# Reshaping a minibinder against the LRRCT domain of human NLRX1

Target, the LRRCT domain of human NLR family member X1: VSEYWSVILSEVQRNLNSWDRARVQRHLELLLRDLEDSRGATLNPWRKAQLLRVEGEVRALLEQL

Starting binder, 88 residues: MSAEEALRALARILARRPLSSPAKRLLAARLLELMVLEPEAEPSRVDARAIASGEPEEKIRGLRELRKYASERGRRKIDEVIEEIERQ

Backbone model:
Amino acid sequence: VSEYWSVILSEVQRNLNSWDRARVQRHLELLLRDLEDSRGATLNPWRKAQLLRVEGEVRALLEQL
Amino acid sequence: MSAEEALRALARILARRPLSSPAKRLLAARLLELMVLEPEAEPSRVDARAIASGEPEEKIRGLRELRKYASERGRRKIDEVIEEIERQ
Repeated sequence: VSEYWSVILSEVQRNLNSWDRARVQRHLELLLRDLEDSRGATLNPWRKAQLLRVEGEVRALLEQL
Repeated sequence: MSAEEALRALARILARRPLSSPAKRLLAARLLELMVLEPEAEPSRVDARAIASGEPEEKIRGLRELRKYASERGRRKIDEVIEEIERQ
């Protein structure tokens, strides 16, 4: 189940120098929209709170880029 | 902050604590796209919601669609993920 994200973590660490700023920014913007949409669709308050927290973290990264 | 630093921060968020399943799956889906897409591919054409689905069949369908826009190395990686899902 969690092997999916562990593959991603390994590849991110291995390939960090191949990413340009604009590409990363574009994907973070799409991620932020995905998180916002998911938060609007869920009825579970715990999930809403976690999505909002992650949205804040992604937003901070975009501002720092 | 560099792109490298931002990606490390995202990876730390994904690994740092148990996240709600939707947040974890969406983070993983968009990071996977970064790893596998050809540089020229438009990421908004990818159905991230399918890839982030909790349902294996929908996730595999989304991964197969993503595969169409992936680099050669990316396609091999996507196949590894699909095989892993099918083993479960």

The site is mostly helical. The binder's first two helices cover a hydrophobic surface that includes target Ile8, Trp19, Val24, Leu31, Val54 and Leu61, while its fifth helix runs past target Tyr4 and Val7. Target Glu11, Arg23, Arg26, Asp34 and Glu57 offer charged partners. All structures and effects here come from a structural model, so they are plausible predictions that have not been measured.

## 1. Ile13Asn + Arg30Phe + Glu84His

Binder Ile13 rests against target Glu57, and binder Glu84 against target Glu3. Arg30, in the binder's second helix, lies along target Leu30 and Leu31 and forms a salt bridge with Asp34.

Predicted affinity falls far below that of the parent, the starting design. The variant cannot be placed reliably, so its contacts are unknown. Phenylalanine cannot keep the salt bridge, which is one plausible cost among the three replacements.

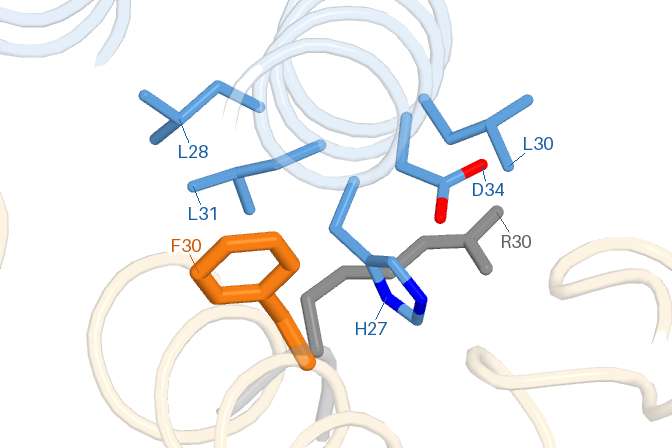
Arg30Phe, with the old side chain gray, the new one orange, and target His27, Leu28, Leu30, Leu31 and Asp34 blue. These views use one predicted model apiece and draw its polar contacts as dashes; the text counts only contacts that most of the models share.

## 2. Leu26Ala + Glu33Leu + Met35Pro

All three sit in the binder's second helix. Leu26 meets target Asp34 and Leu35, Glu33 grazes target Arg23 and His27, and Met35 nestles among target Ile8, Glu11, Val12 and Trp19.

Modelled binding worsens sharply, and no dependable complex emerges. Proline probably distorts the helix while giving up methionine's packing, though shortening Leu26 could also contribute.

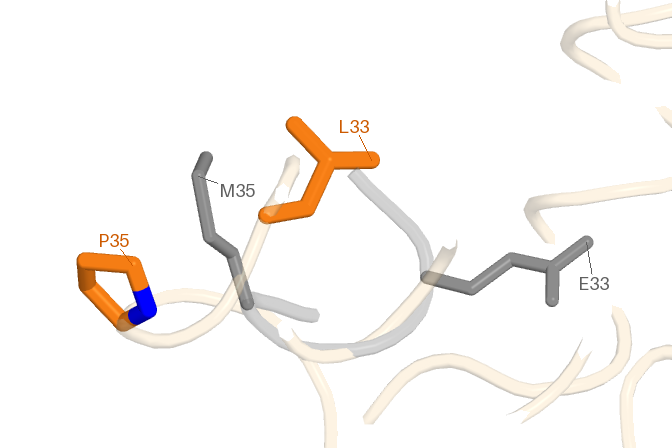
Met35Pro and Glu33Leu, with the parent superimposed on the new pose and no target residue near enough to draw.

## 3. Leu19Ser + Ser20Asp + Leu26Ala

In the binder loop after the first helix, Leu19 skims target Trp46, Gln50 and Val54, while Ser20 contacts target Trp46, Arg47 and Gln50. Binder Leu26 is shortened again.

The change is predicted to hurt badly, leaving the binding geometry uncertain. Losing two leucines may remove too much hydrophobic surface from this end of the interface.

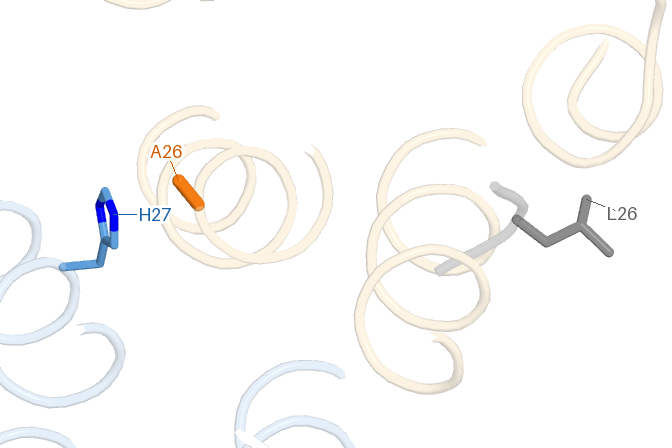
Leu26Ala and target His27, with the parent overlaid on the new pose.

## 4. Leu26Ser + Arg30Ala + Leu34Ala

These positions occupy successive turns of the binder's second helix. Leu26 and Arg30 share target Asp34, and Leu34 touches target Trp19, Arg23, Val24 and His27.

The resulting binder is expected to grip far less firmly than the parent. Its placement is unresolved, but three small side chains would presumably strip much of this helix's binding face.

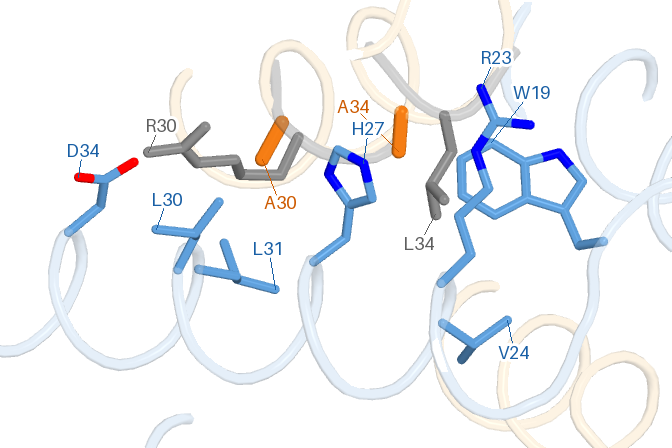
Leu34Ala and Arg30Ala with target Trp19, Arg23, Val24, His27, Leu30, Leu31 and Asp34.

## 5. Arg17Tyr + Lys77Ile

Binder loop residue Arg17 sits near the like charge of target Arg53. Lys77, in the binder's fifth helix, touches target Val7 and pairs with Glu11.

Computed affinity drops steeply relative to the parent, with no trustworthy pose. Losing a salt bridge to target Glu11 may outweigh any relief of repulsion in this background.

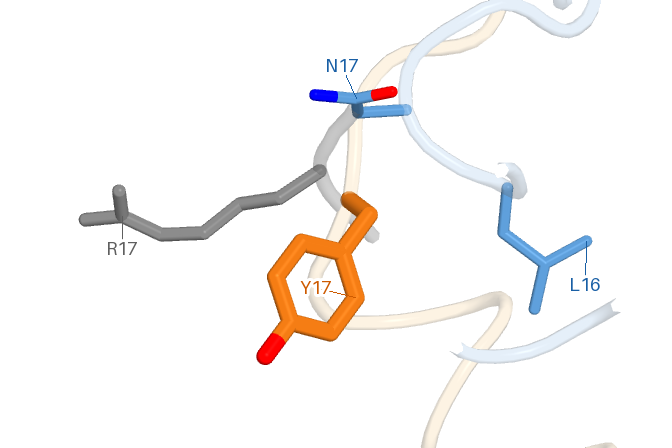
Arg17Tyr and target Leu16 and Asn17, with the parent overlaid on the new pose.

## 6. Leu26Ala + Glu80Arg

Binder Leu26 covers target Asp34 and Leu35, whereas Glu80, in the binder's fifth helix, has no consistent partner.

Predicted binding worsens greatly, and the new contacts cannot be assigned. Leu26Ala keeps recurring in weakened variants, which suggests that the leucine's bulk matters.

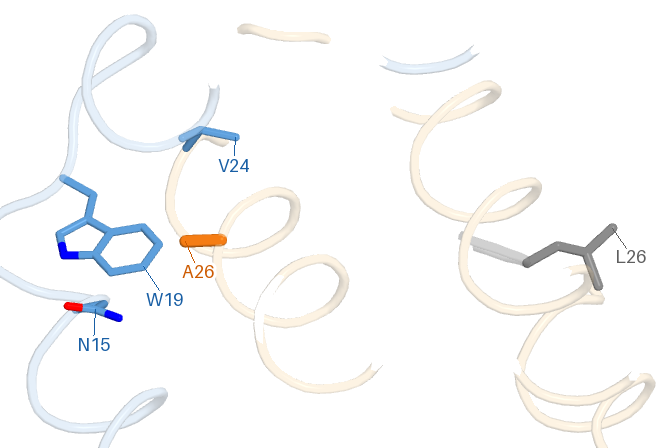
Leu26Ala and target Asn15, Trp19 and Val24, with the parent superimposed on the new pose.

## 7. Leu37Asp + Ser44Met

Both lie in the loop after the binder's second helix. The Leu37 backbone hydrogen-bonds to target Arg23, and Ser44 brushes target Arg26 and Leu30.

The pair seems to hurt severely in the model, which finds no convincing arrangement. An acid near arginine looks attractive, but the existing bond uses the backbone, and aspartate might disturb the loop that presents it.

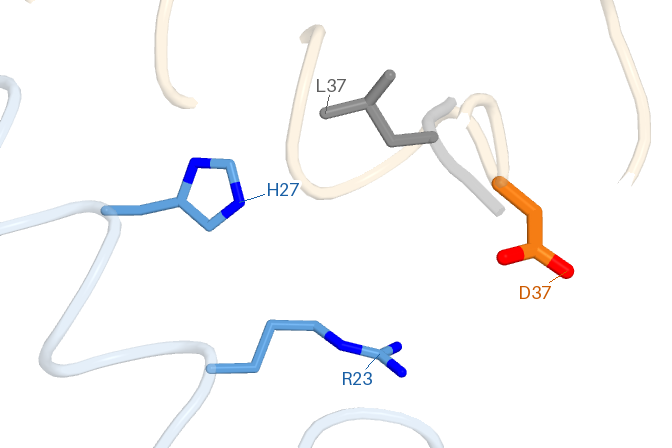
Leu37Asp with target Arg23 and His27.

## 8. Leu19Ala + Leu26Lys + Ile51Thr

Binder Leu19 makes only glancing contacts, as does third-helix Ile51 with target Tyr4. Binder Leu26 lies against target Asp34 and Leu35.

This yields a binder predicted to hold far less firmly, without a settled pose. Lysine could in principle pair with target Asp34, but like alanine and serine, it may be a poor substitute for leucine's nonpolar packing.

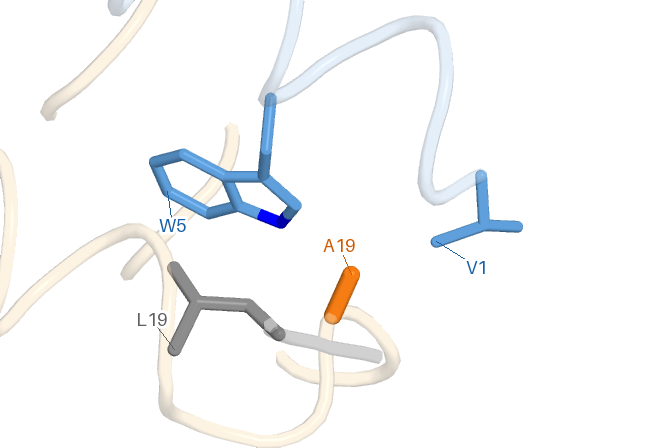
Leu19Ala and target Val1 and Trp5, with the parent overlaid on the new pose.

## 9. Ala3His + Ala15Met + Ser20Tyr

In the binder's first helix, Ala3 touches target Trp19 and Val24, and Ala15 just reaches target Trp5 and Leu9. Binder Ser20 faces target Trp46, Arg47 and Gln50.

Predicted affinity roughly matches that of the parent, which is retained. His3 hydrogen-bonds to the target Trp19 backbone, Met15 meets target Leu9, and Tyr20 adds target Leu51. Backbone bonds from binder Glu38 and Pro39 to target Arg23 disappear, perhaps cancelling those gains.

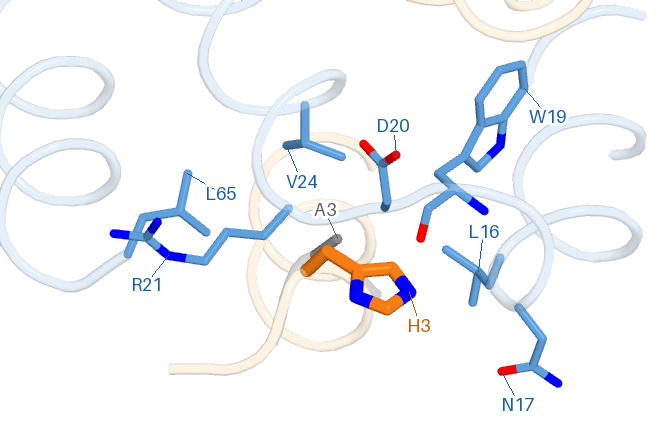
Ala3His with target Leu16, Asn17, Trp19, Asp20, Arg21, Val24 and Leu65.

## 10. Ala15Arg + Glu33Leu + Glu80Arg

Binder Ala15 lightly contacts target Trp5 and Leu9, and binder Glu33 grazes target Arg23 and His27. Binder Glu80 makes no lasting contact.

Modelled binding improves greatly, and this variant becomes the parent. Arg80 lies against target Val7 and forms a salt bridge with Glu11, despite nearby target Arg14. Arg15 reaches target Leu9, Leu33 only skims target His27, and binder Arg30 gains a hydrogen bond to that histidine. Reversing the charge near target Glu11 is an appealing explanation, although no replacement is isolated. Since Arg80 is tolerated here, Leu26Ala looks the likelier culprit in variant 6.

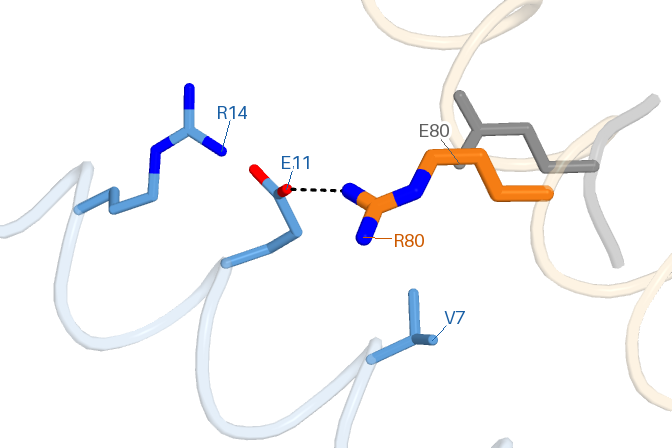
Glu80Arg with target Val7, Glu11 and Arg14.

## 11. Ala3His + Leu37Glu + Glu84Lys

In the new parent, Ala3 contacts target Trp19 and Val24, and Leu37 brushes target Arg23 and His27. Binder Glu84 touches target Tyr4 and the like-charged Glu3.

The change is predicted to hurt heavily, leaving no reliable contacts to interpret. His3 is tolerated in variant 9, so suspicion falls on the other two, which echo the acid at binder position 37 in variant 7 and the loss of Glu84 in variant 1.

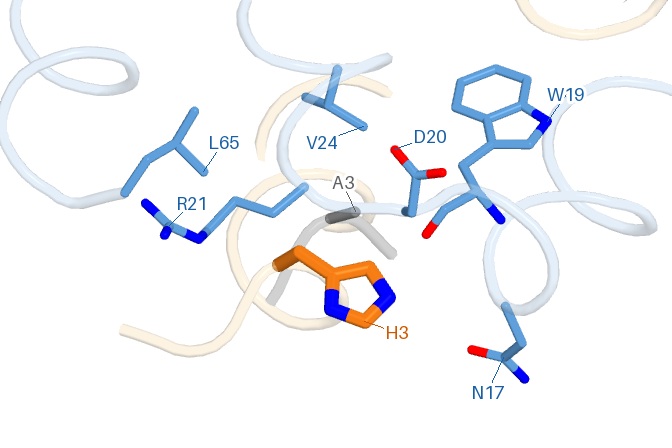
Ala3His with target Asn17, Trp19, Asp20, Arg21, Val24 and Leu65.

## 12. Ala3Pro + Arg17Tyr

Binder Ala3 still meets target Trp19 and Val24, while binder Arg17 now lacks a steady partner.

The variant is expected to grip slightly more firmly and becomes the parent. Pro3 adds target Arg21, and Tyr17 settles against target Gln50 and Val54, although binder Ile13 loses that valine. Proline is generally comfortable at the start of a helix, and both rings may add a little useful packing.

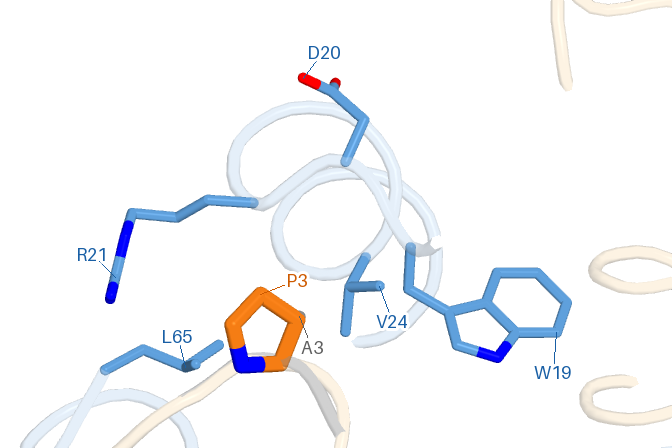
Ala3Pro with target Trp19, Asp20, Arg21, Val24 and Leu65.

## 13. Ala9Glu + Leu19Ala

Ala9, in the binder's first helix, contacts target Leu61. Binder Leu19 now rests against target Val1 and Trp5.

Computed affinity is about level with the parent's, so neither replacement is kept. Glu9 still touches target Leu61, and Ala19 meets target Ser2 and Trp5. Keeping similar contacts without gaining a salt bridge may explain the tie.

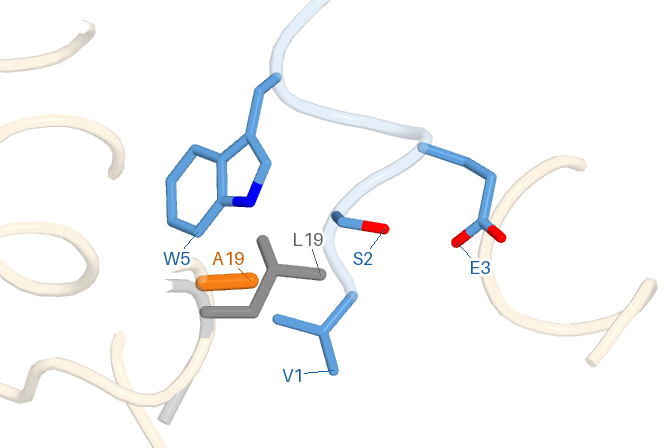
Leu19Ala with target Val1, Ser2, Glu3 and Trp5.

## 14. Leu19Ala + Ala41Val + Lys77Ile

Binder Leu19 touches target Val1 and Trp5, the backbone of binder loop residue Ala41 bonds to target Arg23, and binder Lys77 pairs with target Glu11.

Predicted binding improves, and all three replacements are carried forward. Ala19 keeps target Trp5, Val41 keeps the backbone bond, and Ile77 lies against target Glu11 without a charge pair. Binder Arg73 gains a salt bridge to that glutamate, and binder Lys59 a hydrogen bond to target Tyr4. Binder Arg80, absent from variant 5, may be what makes Lys77 dispensable here.

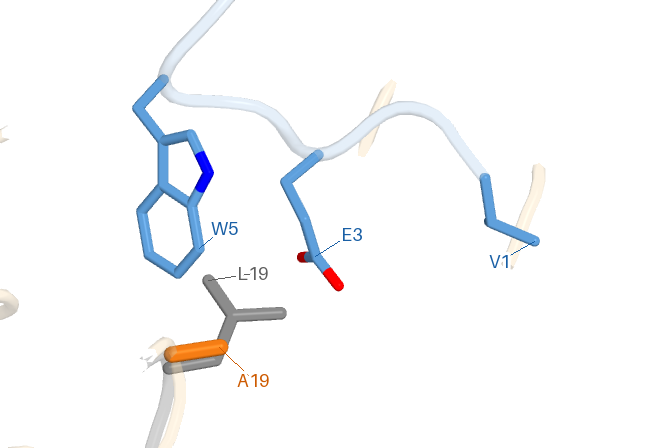
Leu19Ala with target Val1, Glu3 and Trp5.

## What this target wants

The best design is variant 14, predicted to bind far better than the start: MSPEEALRALARILRRYPASSPAKRLLAARLLLLMVLEPEVEPSRVDARAIASGEPEEKIRGLRELRKYASERGRRIIDRVIEEIERQ

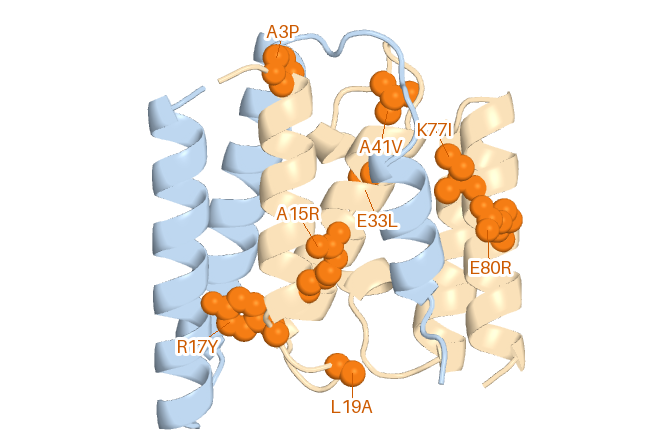
The final complex, with the target pale blue, the binder pale orange and the side chains that differ from the start as orange spheres.

This design carries Ala3Pro + Ala15Arg + Arg17Tyr + Leu19Ala + Glu33Leu + Ala41Val + Lys77Ile + Glu80Arg. Because replacements always come in groups, their individual roles remain inferences.

The predictions favor keeping the binding face of the binder's second helix, with hydrophobic Leu26, Leu34 and Met35, and with Arg30 paired to target Asp34. They also favor positive charge near target Glu11, supplied by binder Arg73 and Arg80, and a loop that offers its backbone to target Arg23. Binder Pro3 and Tyr17 together bring a slight predicted gain, and position 19 can be small.

They disfavor combinations that shrink or charge binder Leu26, put proline at 35, place an acid at 37, or replace Arg30 or Glu84. Removing binder Lys77 appears acceptable only in a background that includes Arg80 to pair with target Glu11.